The target is crustacean hyperglycemic hormone B from Cherax destructor: QVFDQACKGVYDRAIFKKLDRVCDDCYNLYRKPYVATSCRQNCYSNLVFRQCLDDLLLVDVVDEYVSGVQIV

The starting antibody Fv has a heavy chain (HC) and a light chain (LC), each numbered sequentially: VH: QVQLVQSGAEVKKPGASVKVSCKASGYTFIDFAIHWVRQAPGQGLEWMGYIWLAYDAIKYNEKFKGKATMTSDTSASTAYMELSSLRSDDTAVYYCARGADPRAMFLYWGQGTTVTVSS VL: DIVMTQSPSTLSASVGDRVTITCKASQSVRSSLAWYQQKPGKAPKLLISDASNLQSGVPSRFSGSGSGTEFTLTISSLQPDDFATYFCQQGRYSPITFGQGTKLEIK

Modelled complex:
Amino acid sequence: QVFDQACKGVYDRAIFKKLDRVCDDCYNLYRKPYVATSCRQNCYSNLVFRQCLDDLLLVDVVDEYVSGVQIV
Amino acid sequence: QVQLVQSGAEVKKPGASVKVSCKASGYTFIDFAIHWVRQAPGQGLEWMGYIWLAYDAIKYNEKFKGKATMTSDTSASTAYMELSSLRSDDTAVYYCARGADPRAMFLYWGQGTTVTVSS
Amino acid sequence: DIVMTQSPSTLSASVGDRVTITCKASQSVRSSLAWYQQKPGKAPKLLISDASNLQSGVPSRFSGSGSGTEFTLTISSLQPDDFATYFCQQGRYSPITFGQGTKLEIK
Repeated sequence: QVFDQACKGVYDRAIFKKLDRVCDDCYNLYRKPYVATSCRQNCYSNLVFRQCLDDLLLVDVVDEYVSGVQIV
Repeated sequence: QVQLVQSGAEVKKPGASVKVSCKASGYTFIDFAIHWVRQAPGQGLEWMGYIWLAYDAIKYNEKFKGKATMTSDTSASTAYMELSSLRSDDTAVYYCARGADPRAMFLYWGQGTTVTVSS
Repeated sequence: DIVMTQSPSTLSASVGDRVTITCKASQSVRSSLAWYQQKPGKAPKLLISDASNLQSGVPSRFSGSGSGTEFTLTISSLQPDDFATYFCQQGRYSPITFGQGTKLEIK
């Protein structure tokens, strides 16, 4: 198990690997460092991350991952 | 250089199945989705879905659920699409495609596989 | 499903003409729109991504514009190689959808 201080809890490493990859792939679309940073804010619970899911056509596929991270 | 090479043309009878292959080269296979797009004779393009192994993701256009099954062989860098219970209106050219980046803006296309279903 | 409607369905033009093809989406796709050229027996060729980004190797006479629900593809001076069928495609919402196509014919 891996702790991320921004997530304030216990989480599955495989889930976070995929969430982190969403942000990497999104950076490849926009090529701006602030996109990569903003995408990861608040334990991936932010509008940049959701926009990235939309742009990559991953919304339905990754919703299971997001619910597993317990975001408040 | 990115290449997508598809299997050859198929002629099938109604009720049969067919499996089309799409061999990818020039990039890390799991990093990009492989999309499938069909084009019936004299008609436009229809998106069928994608397989994206980095996310363990398979997404189908609802229209083709139950007709199409997408699989892959990562060791062979090959995506497959199987069409079951073939009917004459399944006659089409089937393309695999990949984006230039992770989006579905298809820069790279296979040459197409013609599937003809006739009695 | 987002319906992509192209106009005109067929366009007759002469070499040297400026031509415009319109694509309308049934709801906003922001800038997630591509244009393709297809010749008989060939796979589609990507011309424009993100509504206006010209792909490498595509002649500068091709340009794209628009956002939201209305988009245009413009060929500023038509060349013999440009007679083909053109498709728009939205990439924002699943299922991905294409316009019905515009056949550009020699007059």

All structures and effects on binding described here are computed by a model, not measured.

What do HC D31Y, D56Y and P102V do to the starting design?

Result: Computed binding stays about level, and the start remains the running best. HC D31 and D56 form salt bridges with target R21 and K18, and the tyrosines pack against those residues instead, perhaps offsetting the lost charge pairing. HC V102 covers target D25, L29 and L56 as the proline does.

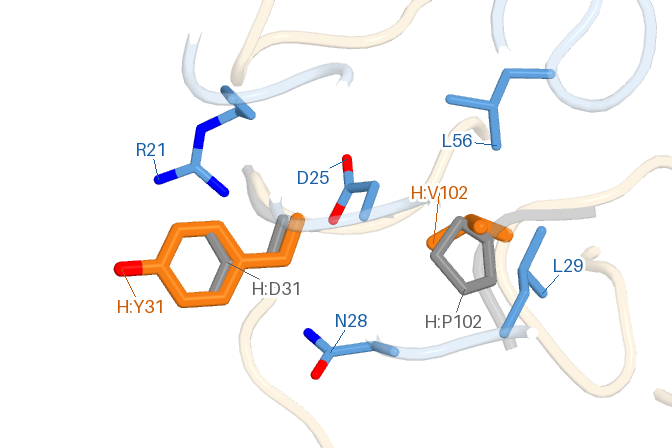
HC P102V and D31Y with target R21, D25, N28, L29 and L56, with old side chains gray, new ones orange and target residues blue. The close-ups each come from a single predicted structure, whose polar contacts are dashed; only those that persist from model to model count as bonds in the text.

How does a mutant with LC G91A, Y93R and S94L fare?

Result: It is predicted to bind more tightly and becomes the running best. LC positions 91 and 93 only graze target L57 before and after, but LC L94 packs against it where serine hardly reaches. Pairing two leucines plausibly buries hydrophobic surface, though no substitution is tested alone.

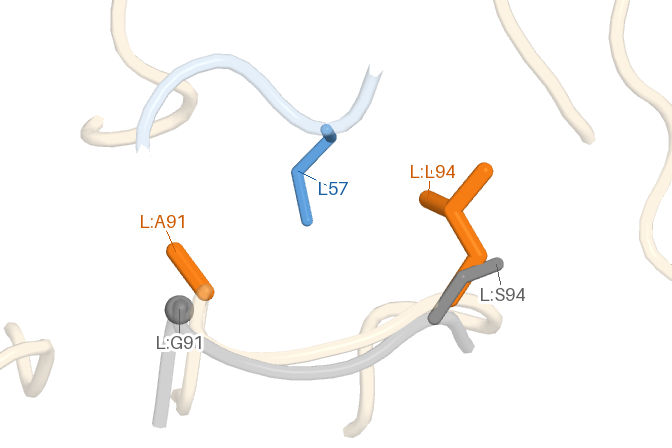
LC S94L and G91A with target L57.

What follows from LC N53T, R93Y and I96V?

Result: The set is predicted to be harmless but brings no gain and is not kept. LC position 53 has no lasting target contact, and LC position 93 skims target L57 either way. The shorter LC V96 gives up most of its packing on that leucine, and HC Y55 stops packing on target K18, at little apparent cost.

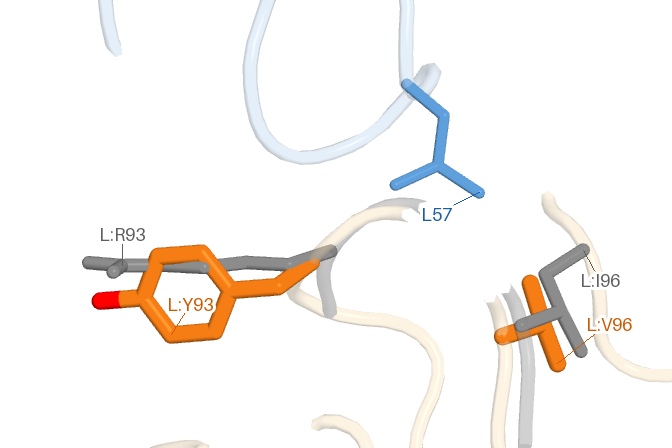
LC I96V and R93Y with target L57.

What happens with HC D56E and LC I96S?

Result: Predicted binding hardly moves, so the running best stands. HC E56 retains the aspartate's negative charge, along with its packing and salt bridge to target K18. LC S96 loses target L57, and HC Y55 loses its packing on target K18, while a new salt bridge from LC R93 to target D54 may compensate.

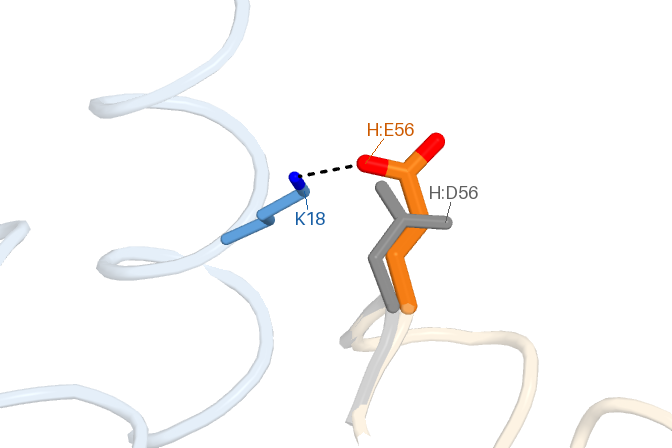
HC D56E with target K18.

How do HC W52F and P102H affect binding?

Result: Computed binding goes down, and both are dropped. HC W52 lies against target L56 and L58, whereas the smaller phenylalanine only brushes target D25 and L58. HC H102 gains a hydrogen bond to target D25 but lacks the proline's contact with target L29. Poorer coverage of the leucines is a likely cause, and either substitution could be responsible.

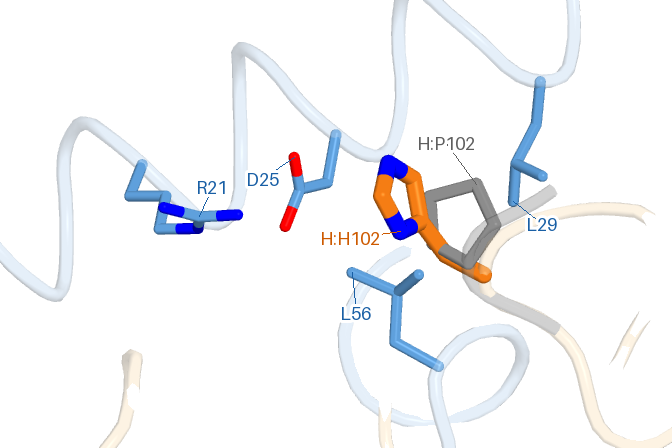
HC P102H with target R21, D25, L29 and L56.

What comes of HC Y55G, A57Y and P102N?

Result: This mutant is expected to be a far weaker binder and is discarded. The model cannot place it reliably, so its contacts are unknown. In the running best, HC Y55 packs against target K18, R21, V22 and L58. It also hydrogen-bonds to target D25, to the backbone of target R21 and V22, and through its own backbone to target Y65. Glycine would forfeit most of this network, though the bulkier HC Y57 near target V61 or the polar HC N102 near target L29 and L56 could also hurt.

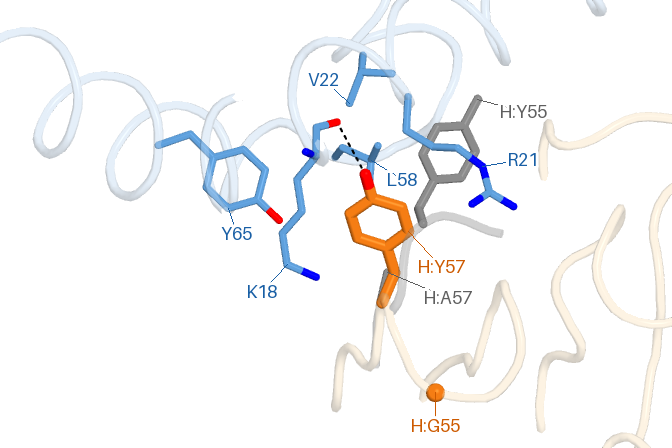
HC Y55G and A57Y with target K18, R21, V22, L58 and Y65, the old binder overlaid on the new pose.

Where do HC L107G with LC R30S and I96V leave the design?

Result: Computed binding goes up, and all three enter the running best. The contacts do not explain the gain. HC position 107 has no stable target contact with either residue, LC S30 loses the arginine's hydrogen bond to target Q51, and LC V96 touches target L57 less than isoleucine does.

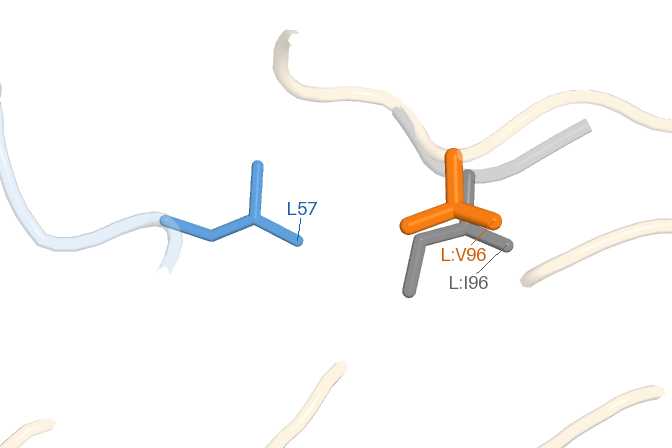
LC I96V with target L57.

What is the effect of HC F32Y and A100I with LC V96I?

Result: The mutant is predicted to bind about as well as the running best and is set aside. Neither HC position engages the target steadily, before or after. LC I96 restores packing against target L57, while HC D31 loses its backbone hydrogen bond to target R21 and HC P102 its packing on target L29.

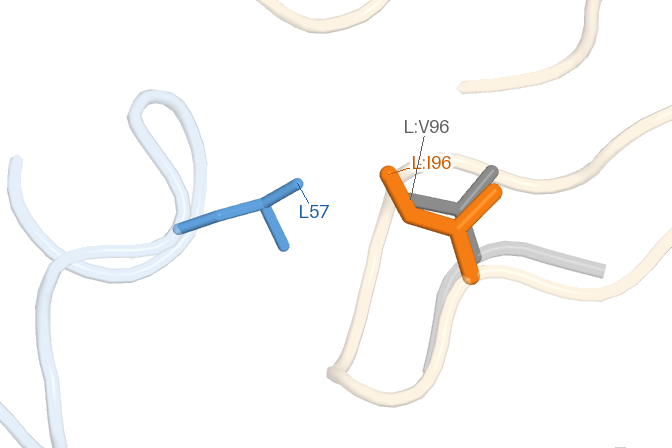
LC V96I with target L57.

How does the design respond to LC S30R, R93Y and L94S?

Result: It is predicted to bind more weakly, so these reversions are rejected. LC S94 gives up the leucine's packing on target L57, LC position 93 stays marginal, and LC R30 only grazes target Q51. HC Y55 also loses its hydrogen bond to target Y65, and HC K59 switches its salt bridge from target E64 to D60. The lost packing may contribute, but its effect is not isolated.

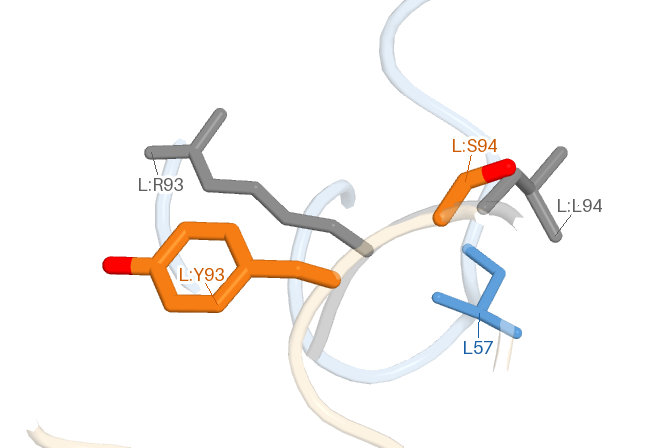
LC L94S and R93Y with target L57.

What about HC F29L with LC A91G and V96I?

Result: Computed binding probably goes down, and the running best is retained. HC position 29 has no regular target contact in either form. LC G91 loses the alanine's faint contacts with target D54 and D55, while LC I96 regains packing on target L57. Elsewhere HC K59 gains a salt bridge to target D60, but HC A57 and K59 come off target V61 and HC Y55 loses its bond to target Y65, which may tip the balance.

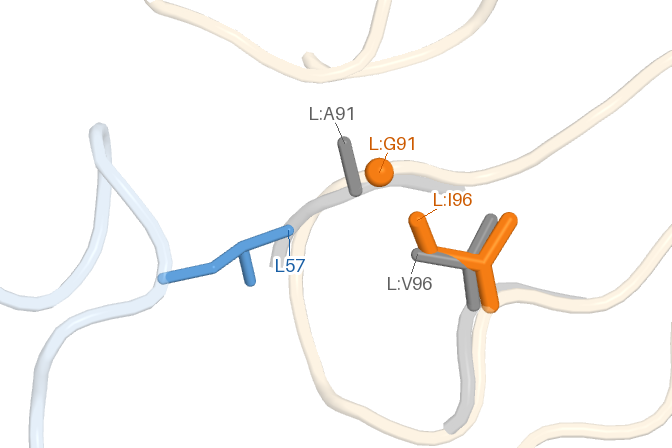
LC A91G and V96I with target L57.

What do LC N53T and L94S do together?

Result: The pair is predicted to be harmless, without benefit, and is not carried forward. LC position 53 still has no steady partner. LC S94 again loses packing on target L57, and HC Y55 and K59 shift much as before, but LC R93 gains a salt bridge to target D54. LC L94 thus appears dispensable here, possibly because that bridge compensates.

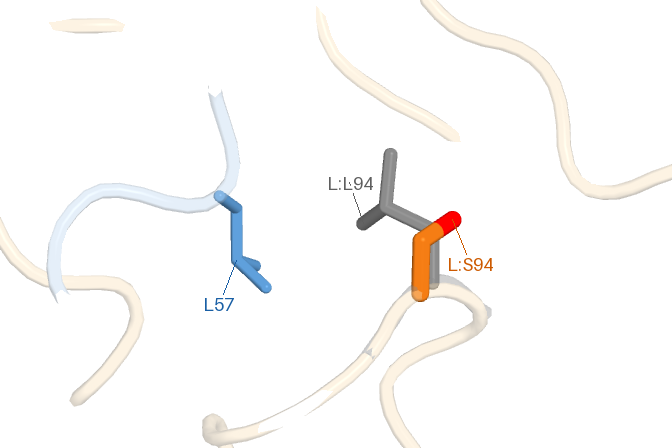
LC L94S with target L57.

How does a mutant with HC Y55V, HC R103W and LC A91H compare?

Result: It is predicted to bind far more weakly and is dropped. No dependable bound structure emerges. Valine cannot supply the ring or hydroxyl of HC Y55, tryptophan replaces the flexible, charged HC R103 against target L29 and D55, and histidine adds bulk where LC A91 skirts target D54, D55 and L57. Any of these could contribute.

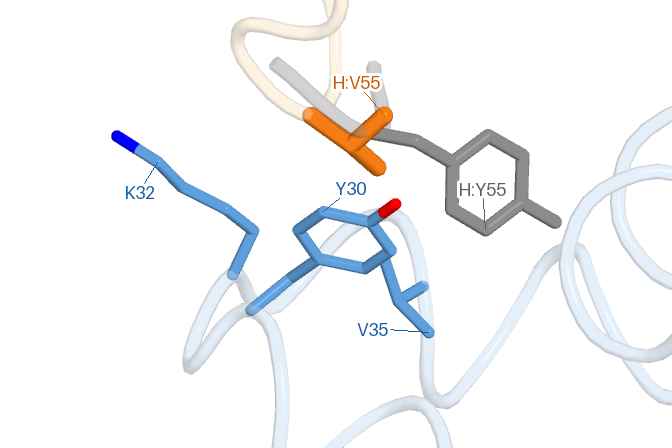
HC Y55V with target Y30, K32 and V35, the old binder overlaid on the new pose.

What changes with HC D101S and LC R93Y and V96I?

Result: Computed binding is essentially unchanged, as is the running best. HC S101 loses most of the aspartate's packing on target L29, LC I96 packs against target L57, and LC position 93 stays peripheral. HC R103 gains a hydrogen bond to target Y30 and a salt bridge to target D55, perhaps balancing contacts lost at target V61 and Y65.

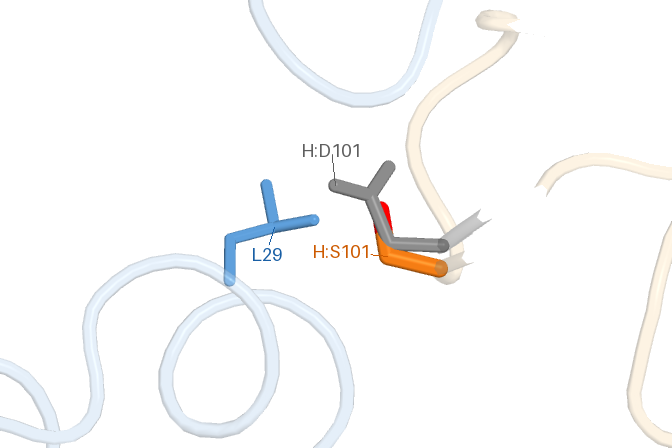
HC D101S with target L29.

What follows from HC R103F with LC A91S and R93Y?

Result: The combination is predicted to be very harmful and is rejected. With no trustworthy placement, only the old contacts offer clues. HC R103 can lay its aliphatic stem on target L29 while holding a positive charge near target D55, and phenylalanine has no such charge. LC R93Y is tolerated in other mutants, so suspicion falls on the other two substitutions. Both aromatic replacements of HC R103 accompany a change at LC A91, leaving their effects entangled.

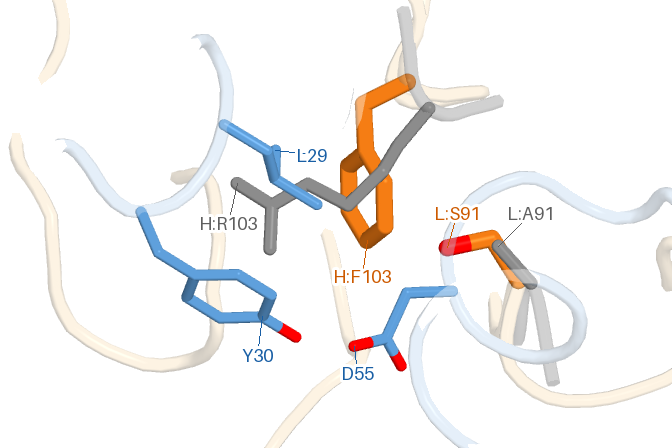
HC R103F and LC A91S with target L29, Y30 and D55.

How do HC A54G, K59Y and P102I fare?

Result: The mutant is expected to be a comparable binder and is not adopted. HC G54 loses most of the alanine's contact with target R21. HC Y59 still packs on target D60 and V61 but lacks the lysine's salt bridge to target E64. HC I102 keeps target D25 and L29 and adds target L56, a hydrophobic contact that may offset the losses.

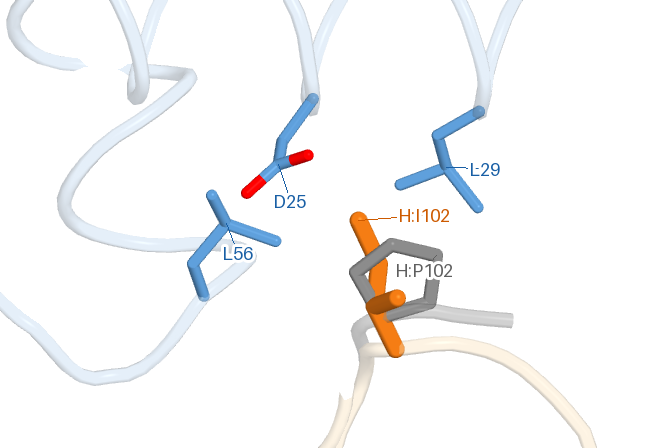
HC P102I with target D25, L29 and L56.

What happens with HC F29L and A100I?

Result: The pair is predicted to be helpful and joins the running best. Neither position holds a steady target contact before or after, and the only gain is HC D56 packing on target K18. An indirect effect on loop shape is possible, but the contacts leave the cause open. Each substitution appears earlier in a mutant with no predicted gain, so context seems to matter.

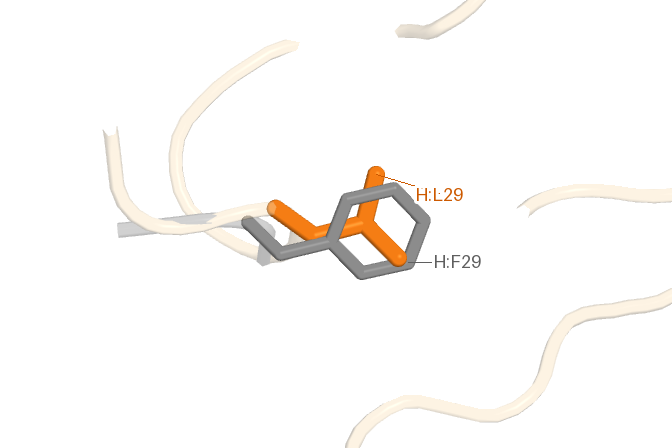
HC F29L, with no target residue near enough to draw.

The overall best carries HC F29L, A100I and L107G with LC R30S, G91A, Y93R, S94L and I96V, and is predicted to bind far more tightly than the start: VH: QVQLVQSGAEVKKPGASVKVSCKASGYTLIDFAIHWVRQAPGQGLEWMGYIWLAYDAIKYNEKFKGKATMTSDTSASTAYMELSSLRSDDTAVYYCARGIDPRAMFGYWGQGTTVTVSS VL: DIVMTQSPSTLSASVGDRVTITCKASQSVSSSLAWYQQKPGKAPKLLISDASNLQSGVPSRFSGSGSGTEFTLTISSLQPDDFATYFCQQARRLPVTFGQGTKLEIK

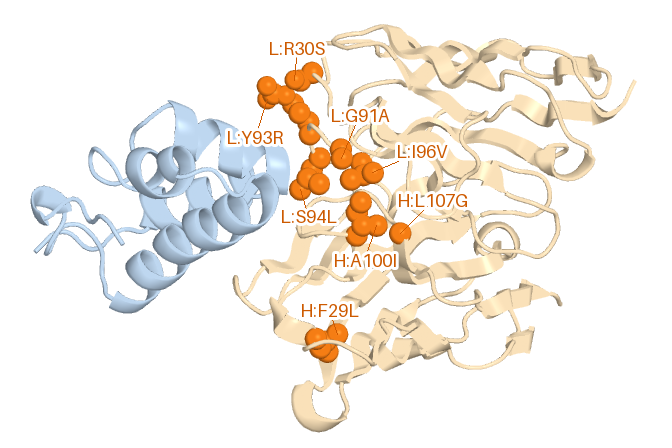
The whole final complex, with the target pale blue, the binder pale orange and side chains that differ from the start as orange spheres.

The predictions favor an interface carried mainly by the HC loops. They point to tyrosine at HC 55, combining packing and hydrogen bonds around target R21, V22 and D25, and a broad aromatic such as HC W52 over target L56 and L58. A nonpolar residue suits HC 102 beside target L29, with proline, valine and isoleucine all accommodated, and arginine suits HC 103 near target D55. At target L57, the favored design has HC Y50 hydrogen-bonding to the backbone, a leucine packing from LC 94 and a small alanine at LC 91.

Around this core, HC D31 and D56 pair with target R21 and K18, while HC K59 and LC R92 pair with target E64 and D54. The HC salt bridges appear exchangeable for tyrosine packing, and positions without direct contact are also worth varying, since they feature in predicted gains. The modelled losses, all from combined substitutions, argue against shrinking HC Y55 or W52, putting polar residues at HC 102, making HC 103 aromatic, or placing a larger or polar side chain at LC 91.